The starting design is a helical minibinder of 79 residues, modelled against a resolvase/invertase-type recombinase catalytic domain-containing protein from Kribbella.

Target sequence: MTSSELYGFLHEDAFTSARQADDARSRMAAFAERWDFRLTKVYAEVGGNASSAFEQLREAVNEHGVPVVVHSAAHLAPYGDVRTILNELEEPSGLPVMASEAY

Starting design: EEEEAEEIIEEVLGELGREDAAELRRGERPLVEIVKEAREARRSRAARRRYFREMSRARGPRARAYWLILMVVEERARR

Folding the sequences together gives this model.
Amino acid sequence: MTSSELYGFLHEDAFTSARQADDARSRMAAFAERWDFRLTKVYAEVGGNASSAFEQLREAVNEHGVPVVVHSAAHLAPYGDVRTILNELEEPSGLPVMASEAY
Amino acid sequence: EEEEAEEIIEEVLGELGREDAAELRRGERPLVEIVKEAREARRSRAARRRYFREMSRARGPRARAYWLILMVVEERARR
């Protein structure tokens, strides 16, 4: 049986250390494994004003219909209204945006 | 058990907002059946694949209900 694809998103400068960011990536991978997803790409904002990782995620989700896991929905706040963003990311796959923070 | 299932349902409906909760209560599928399926999804890969398939087909507030139910069931099972 083949696992469904999953894209990850996190905002690295929301963490106070590289260790916390690495831990968040590990939780995201554990989340994917727990629920039988294949985590094929992690889009990570590394600071600055470019927002290029988020734009790339949005474009890929719209093109491929792959569901999304975020570290926390709070990481979407810099890009606008979080509820609007969640609805946009969820529409192509039909799956809600999931959160790995607790895993 | 039935009391725990009702607690889970009330918790999830509280998270969804009033209009979404009312819509879900009027749905054809009893929410207690979704709780039962979420418990099975924790224990079986086949049940898990079915659960996510149903969640994707539901879309919108109903999909969020499937997700929230699964998360509450998972949280209560962990110690």
């Amino acid at each position: 049986m083949t696992s469904s694809e999953l894209y990850g998103f996190l905002h690295e400068d929301a963490f106070t250390s590289a260790r916390q960011a690495d831990d968040a990536r590990s939780r995201m991978a554990a989340f994917a494994e727990r629920w039988d997803f294949r985590l094929t790409k992690v889009y990570a904002e590394v600071g600055g004003n470019a927002s290029s990782a988020f734009e790339q995620l949005r474009e890929a989700v719209n093109e491929h219909g792959v569901p999304v896991v975020v570290h926390s929905a709070a990481h979407l706040a810099p890009y606008g209204d979080v509820r609007t963003i969640l609805n946009e990311l969820e529409e192509p796959s039909g799956l809600p945006v999931m959160a790995s923070e607790a895993y | 058990e039935e009391e725990e299932a009702e607690e889970i349902i009330e918790e999830v409906l509280g998270e969804l907002g009033r209009e979404d909760a009312a819509e879900l209560r009027r749905g054809e599928r009893p929410l207690v059946e979704i709780v039962k399926e979420a418990r099975e999804a924790r224990r079986s890969r086949a049940a898990r694949r079915r659960y996510f398939r149903e969640m994707s087909r539901a879309r919108g507030p109903r999909a969020r209900a499937y997700w929230l139910i699964l998360m509450v069931v998972e949280e209560r099972a962990r110690r």

The binder rests its fourth and fifth helices on a largely nonpolar patch formed by target F31, W35, F37, L95, P96 and M98. Around the edge, charged binder side chains form salt bridges with target R34, D36, E90 and E91. All structures and binding effects described here are computed, and none comes from a laboratory measurement. Each candidate is made from the template, meaning the best design so far, and is compared with it.

## Candidate 1: M55E

Problem: Binder M55, on the fourth helix, lies against target L95 and P96. Does M55E impair binding?

Solution: Yes, predicted binding is severely impaired, and the candidate has no reliable placement on the target. Glutamate probably pays a high price for shedding water beside two nonpolar residues that cannot balance its charge.

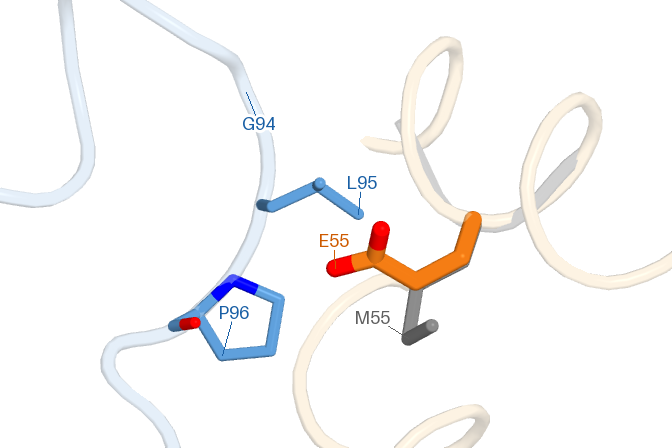
M55E overlaid on the template's pose near target G94, L95 and P96, with the old side chain gray, the new one orange and target residues blue. Only one of the repeated predictions is pictured each time, with dashes for its possible hydrogen bonds; the discussion ignores those that don't recur across predictions.

## Candidate 2: R49N and L70M

Problem: Binder R49, on the fourth helix, touches target M1, while binder L70, on the fifth, meets target W35. Is the R49N/L70M candidate a stronger or weaker binder than the template?

Solution: Much weaker, by prediction, with no dependable pose. Asparagine may be too short to reach M1, or flexible methionine may fit W35 less well, but the effects cannot be separated.

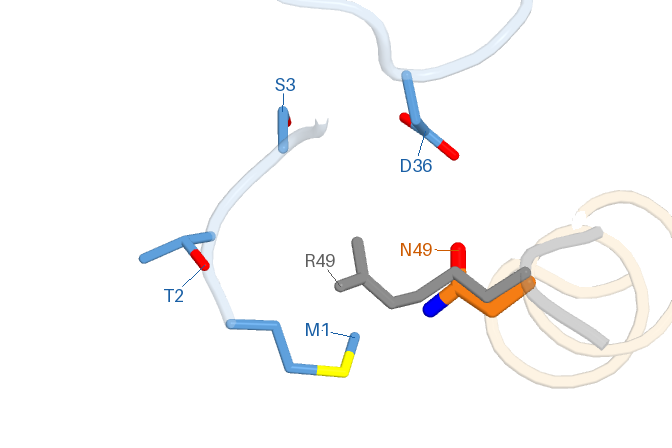
R49N overlaid on the template's pose beside target M1, T2, S3 and D36.

## Candidate 3: E15K and F52L

Problem: Binder E15, on the first helix, has no steady target contact, while F52, on the fourth, nestles against target W35 and F37. What happens to binding if E15K and F52L are introduced?

Solution: Predicted binding decreases sharply, and the pose becomes uncertain. Losing a ring between two aromatic neighbors is the likelier cause, although the charge reversal may contribute.

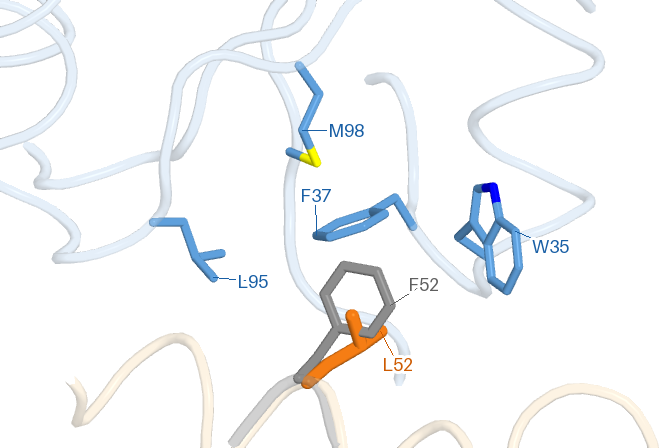
F52L placed on the template's pose among target W35, F37, L95 and M98.

## Candidate 4: R64L

Problem: Binder R64, on the fifth helix, forms a salt bridge with target E90 and a hydrogen bond with N87, close to the target's like-charged R83. Judge R64L: does binding drop?

Solution: Yes, it drops steeply in the model, leaving no trustworthy pose. Leucine can make neither polar interaction, which apparently outweighs any relief from repulsion by R83.

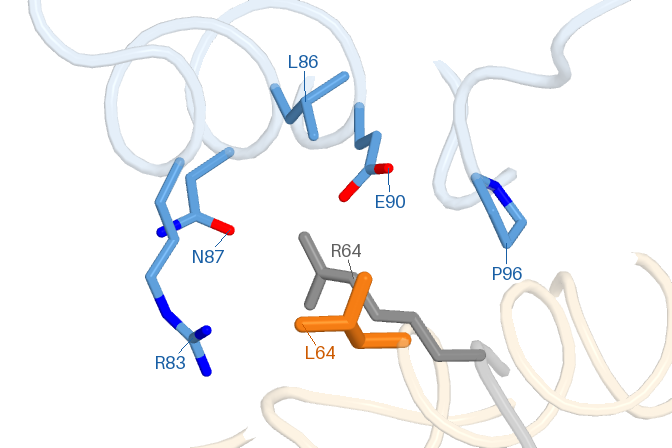
R64L with target R83, L86, N87, E90 and P96.

## Candidate 5: L70N and E74D

Problem: Binder L70 and E74 both meet target W35 from the fifth helix, and E74 also touches target Y103 and pairs with R34. Do L70N and E74D impair binding?

Solution: Yes, computed binding is badly impaired, and the new contacts cannot be read reliably. Polar asparagine may be a poor cover for the tryptophan ring, though the shorter acid could also matter.

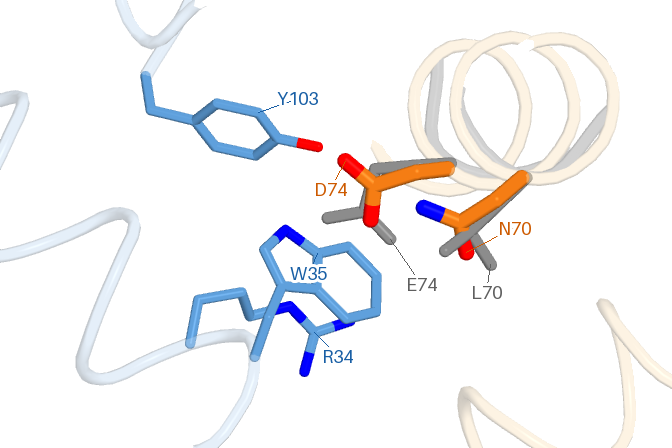
E74D and L70N superimposed on the template's pose near target R34, W35 and Y103.

## Candidate 6: S56L and L70H

Problem: Binder S56, on the fourth helix, hydrogen-bonds to the backbone of target S93 and touches L95, while binder L70 rests on target W35. Is the S56L/L70H candidate stronger or weaker than the template?

Solution: It is predicted to be far weaker and finds no convincing position. Leucine may crowd the target loop, histidine may be too polar for its site, or both.

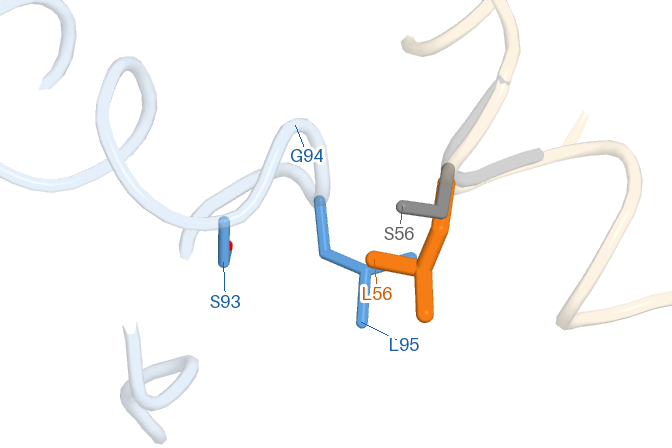
S56L overlaid on the template's pose beside target S93, G94 and L95.

## Candidate 7: F52L and L70P

Problem: Binder F52 contacts target W35 and F37, and binder L70 also leans on W35. Suppose F52L and L70P go in together: what happens to binding?

Solution: Modelled binding decreases greatly, with no settled pose. Proline lacks the backbone hydrogen that helical bonding needs, so distortion of the fifth helix may compound the loss of the aromatic ring.

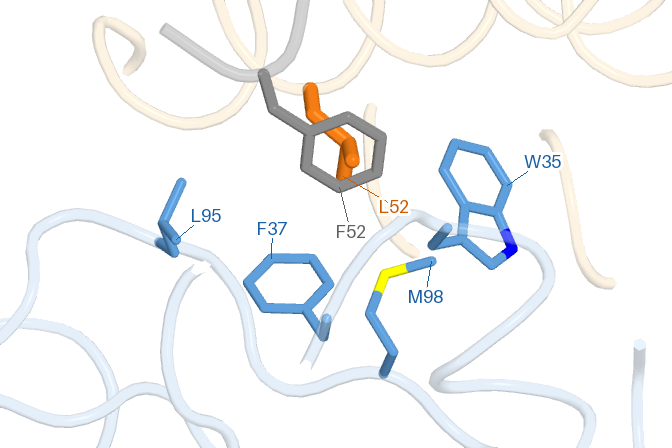
F52L with target W35, F37, L95 and M98.

## Candidate 8: R49L and L70F

Problem: Binder R49 lies against target M1, and binder L70 against target W35. Does binding drop with R49L and L70F?

Solution: Yes, the predicted drop is large, and the placement is unreliable. Both new side chains are hydrophobic, so that property alone seems insufficient. Phenylalanine may be too bulky, or the arginine's reach and charge may be missed.

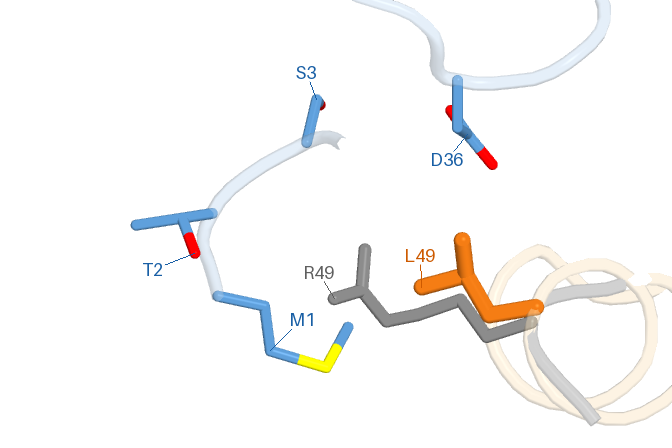
R49L placed on the template's pose near target M1, T2, S3 and D36.

## Candidate 9: D20G

Problem: Binder D20, on the second helix, only grazes target R83. Does D20G impair binding?

Solution: Yes, predicted binding is impaired, though less severely than in the preceding candidates, and the pose is uncertain. So faint a contact hardly explains the loss. Glycine may loosen the helix, or the acid may supply some longer-range attraction.

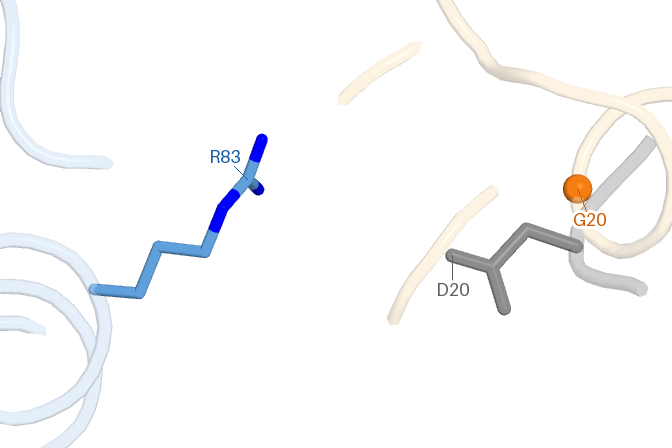
D20G beside target R83.

## Candidate 10: F52E and M71A

Problem: Binder F52 sits against target W35 and F37, while binder M71, on the fifth helix, touches target W35 and Y103. Is the F52E/M71A candidate a stronger or weaker binder?

Solution: Far weaker in the prediction, which yields no credible pose. A charge in the aromatic patch is a plausible cause, although trimming methionine to alanine also removes packing surface.

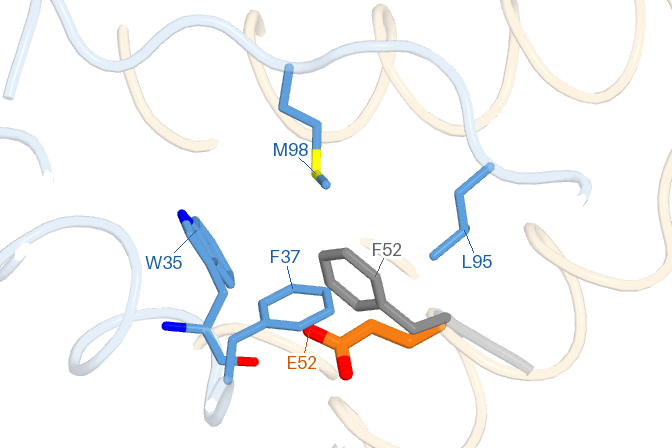
F52E superimposed on the template's pose among target W35, F37, L95 and M98.

## Candidate 11: R59G

Problem: Binder R59, in the loop between the fourth and fifth helices, forms a salt bridge with target E91, hydrogen-bonds to its backbone and lies against target G94. What happens to binding with R59G?

Solution: Predicted binding increases, and this candidate becomes the template. G59 just brushes G94, while binder R48 gains packing against target D36. Losing the bonds to E91 does not explain a gain, but a more flexible loop may let the helices settle better.

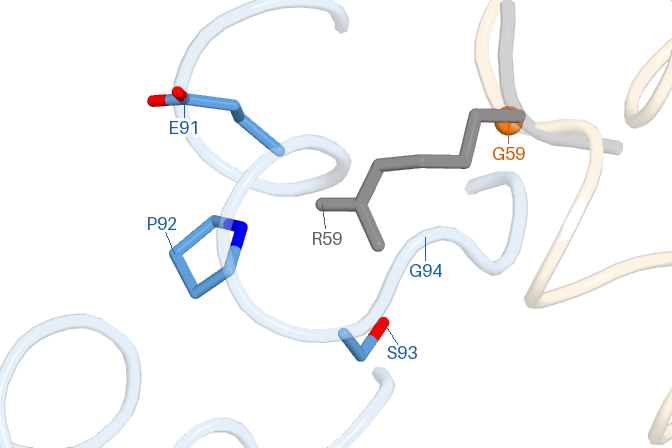
R59G with target E91, P92, S93 and G94.

## Candidate 12: M55A

Problem: In the new template, binder M55 still covers target L95 and P96. Judge M55A: does binding drop?

Solution: Yes, computed binding falls a long way, and no reliable pose emerges. Alanine adds no charge, so this result and M55E together suggest that the site needs methionine's long nonpolar side chain to fill it.

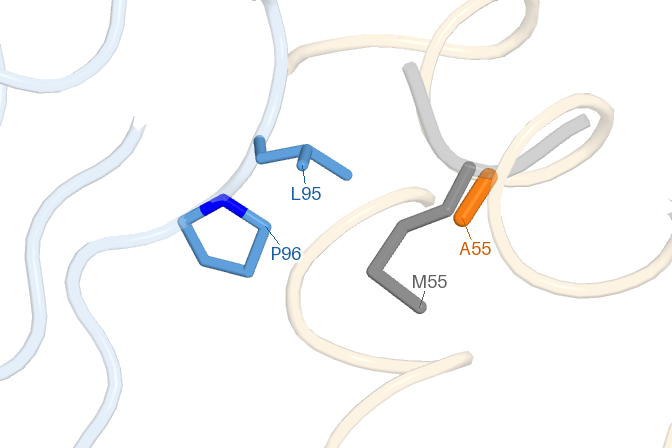
M55A overlaid on the template's pose beside target L95 and P96.

## Candidate 13: S56A and M71Q

Problem: Binder S56 bonds to the backbone of target S93 and touches L95, while binder M71 rests on target W35. Do S56A and M71Q impair binding?

Solution: No, they improve predicted binding, and both join R59G in the template. A56 loses the hydrogen bond but stays against L95, and Q71 only skims W35. These contacts do not account for the gain. Alanine's preference for helices may help, as may glutamine's tolerance of water, but neither substitution can be credited alone.

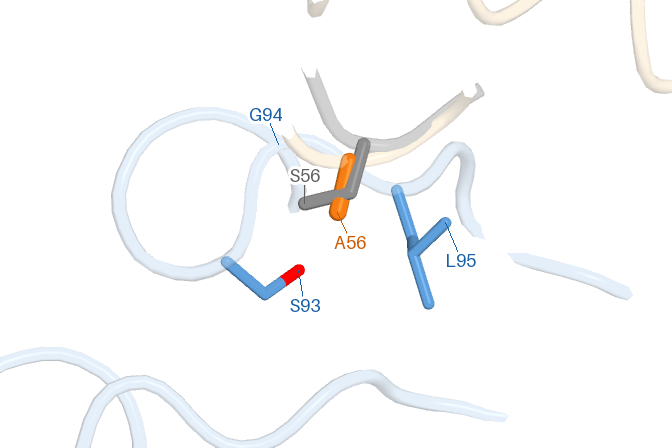
S56A with target S93, G94 and L95.

## Candidate 14: R62E and E74D

Problem: On the binder's fifth helix, R62 has no lasting target contact, while E74 pairs with target R34 and touches W35. Is the R62E/E74D candidate stronger or weaker than the template?

Solution: Neither; it is predicted to be about on par, and the template is unchanged. D74 keeps both contacts and E62 gains none, suggesting that a shorter acid still serves here.

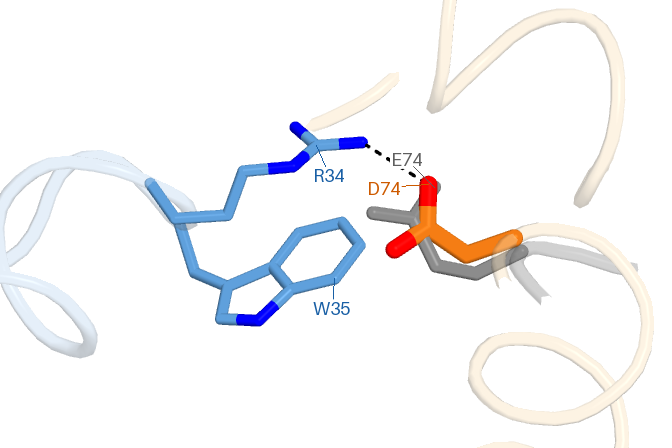
E74D beside target R34 and W35.

## Candidate 15: G17D and E74D

Problem: Binder G17 sits in a loop without steady target contact, and binder E74 meets target R34 and W35. If G17D and E74D are introduced, what happens to binding?

Solution: Modelled binding stays put, and so does the template. D17 finds no regular partner, while D74 again preserves the salt bridge and packing. This tolerance points toward L70N as the trouble in candidate 5, although the template was different then.

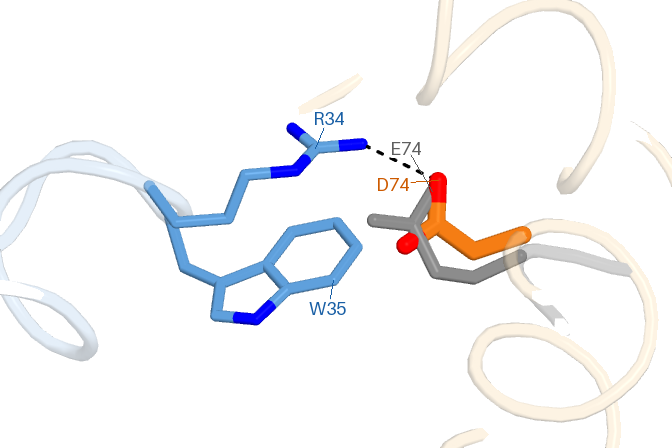
E74D with target R34 and W35.

## Candidate 16: E15L and G17D

Problem: Neither binder E15, on the first helix, nor G17, in the following loop, consistently touches the target. Does binding drop with E15L and G17D?

Solution: No, it climbs in the prediction, and both substitutions enter the template. Neither new residue makes steady contact, and binder R49 loses a hydrogen bond it had in the preceding template to the backbone of target T2. The contacts leave the gain unexplained, though an effect on the binder's own fold is possible.

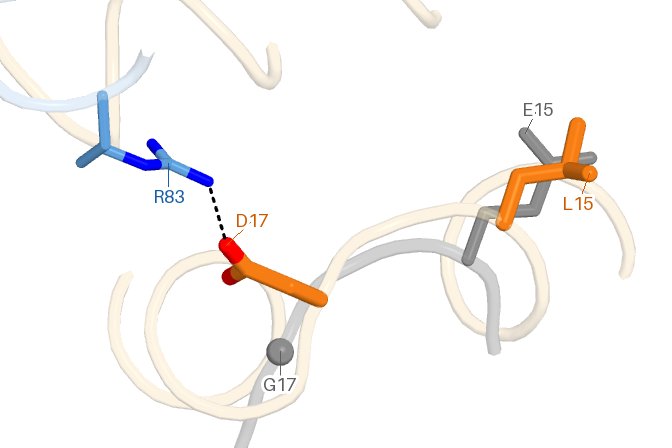
G17D and E15L shown with target R83.

## Candidate 17: F52M

Problem: Binder F52 now fits against target W35, F37 and L95. Does F52M impair binding?

Solution: Yes, predicted binding is heavily impaired. M52 keeps W35 and F37 but loses L95. Binder R48 trades its salt bridge with target D36 for a hydrogen bond to the backbone of target R34, and binder R49 pairs with D36 instead. Consistent with the leucine and glutamate candidates, the site seems to need a broad, rigid ring.

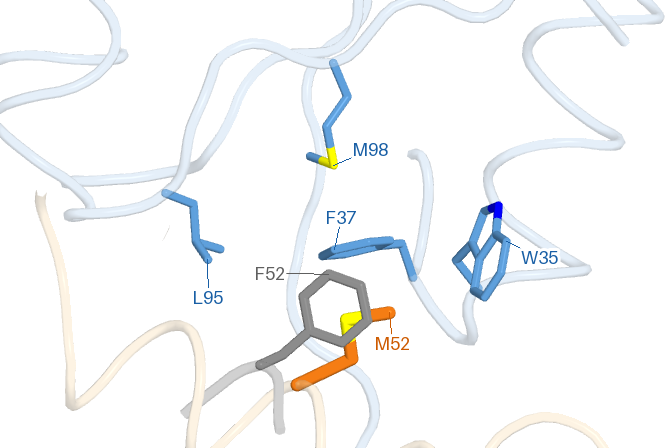
F52M among target W35, F37, L95 and M98.

## Candidate 18: Q71H

Problem: Binder Q71 makes only glancing contact with target W35 and Y103. Is the Q71H candidate a stronger or weaker binder than the template?

Solution: Much weaker, as computed, and without a dependable pose, so the template stands. Methionine and glutamine are both flexible and unbranched, and histidine's stiff ring may not fit where they do.

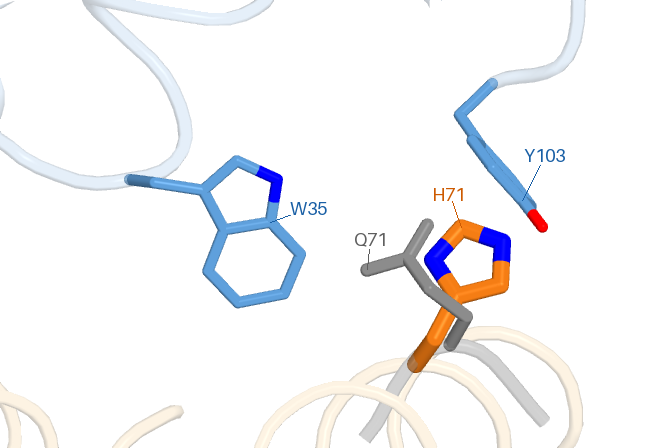
Q71H beside target W35 and Y103.

## The resulting design

The best design is candidate 16, which carries E15L, G17D, S56A, R59G and M71Q. It is predicted to bind far better than the starting design, and its interface is modelled with confidence.

Final sequence: EEEEAEEIIEEVLGLLDREDAAELRRGERPLVEIVKEAREARRSRAARRRYFREMARAGGPRARAYWLILQVVEERARR

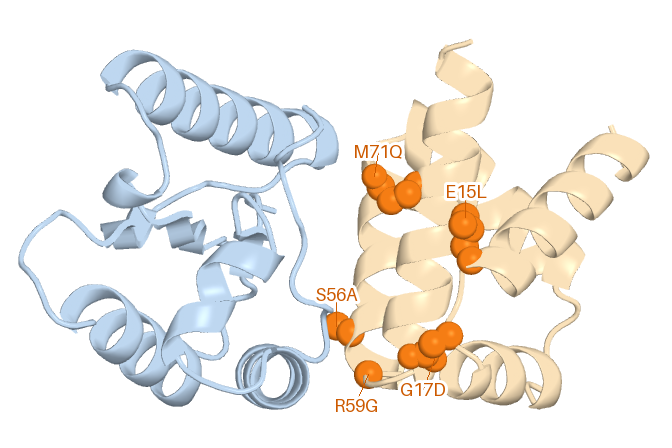
The whole final complex, with the target pale blue, the binder pale orange and side chains that differ from the start as orange spheres.

## What this target wants

The predictions favor a closely fitted hydrophobic core. Binder position 52 is best served by phenylalanine against target W35, F37 and L95, and position 55 by a long nonpolar side chain over target L95 and P96. Binder W67 spans target F31, W35, P96 and M98, although no substitution tests it. Leucine is the safest choice at binder position 70, against target W35: every replacement fares badly, but always alongside another substitution.

Around that core, the models favor complementary charges, with binder R64 facing target E90, binder R45 and R48 facing target D36, and either acid at binder position 74 facing target R34. They also favor glycine at binder loop position 59, despite the salt bridge it gives up, and a small alanine at 56 combined with a flexible glutamine at 71.

The changes they disfavor in the binder are placing charge in the core, shrinking M55, removing the ring of F52, making R64 nonpolar, putting histidine at 71 and introducing glycine into the helix at 20.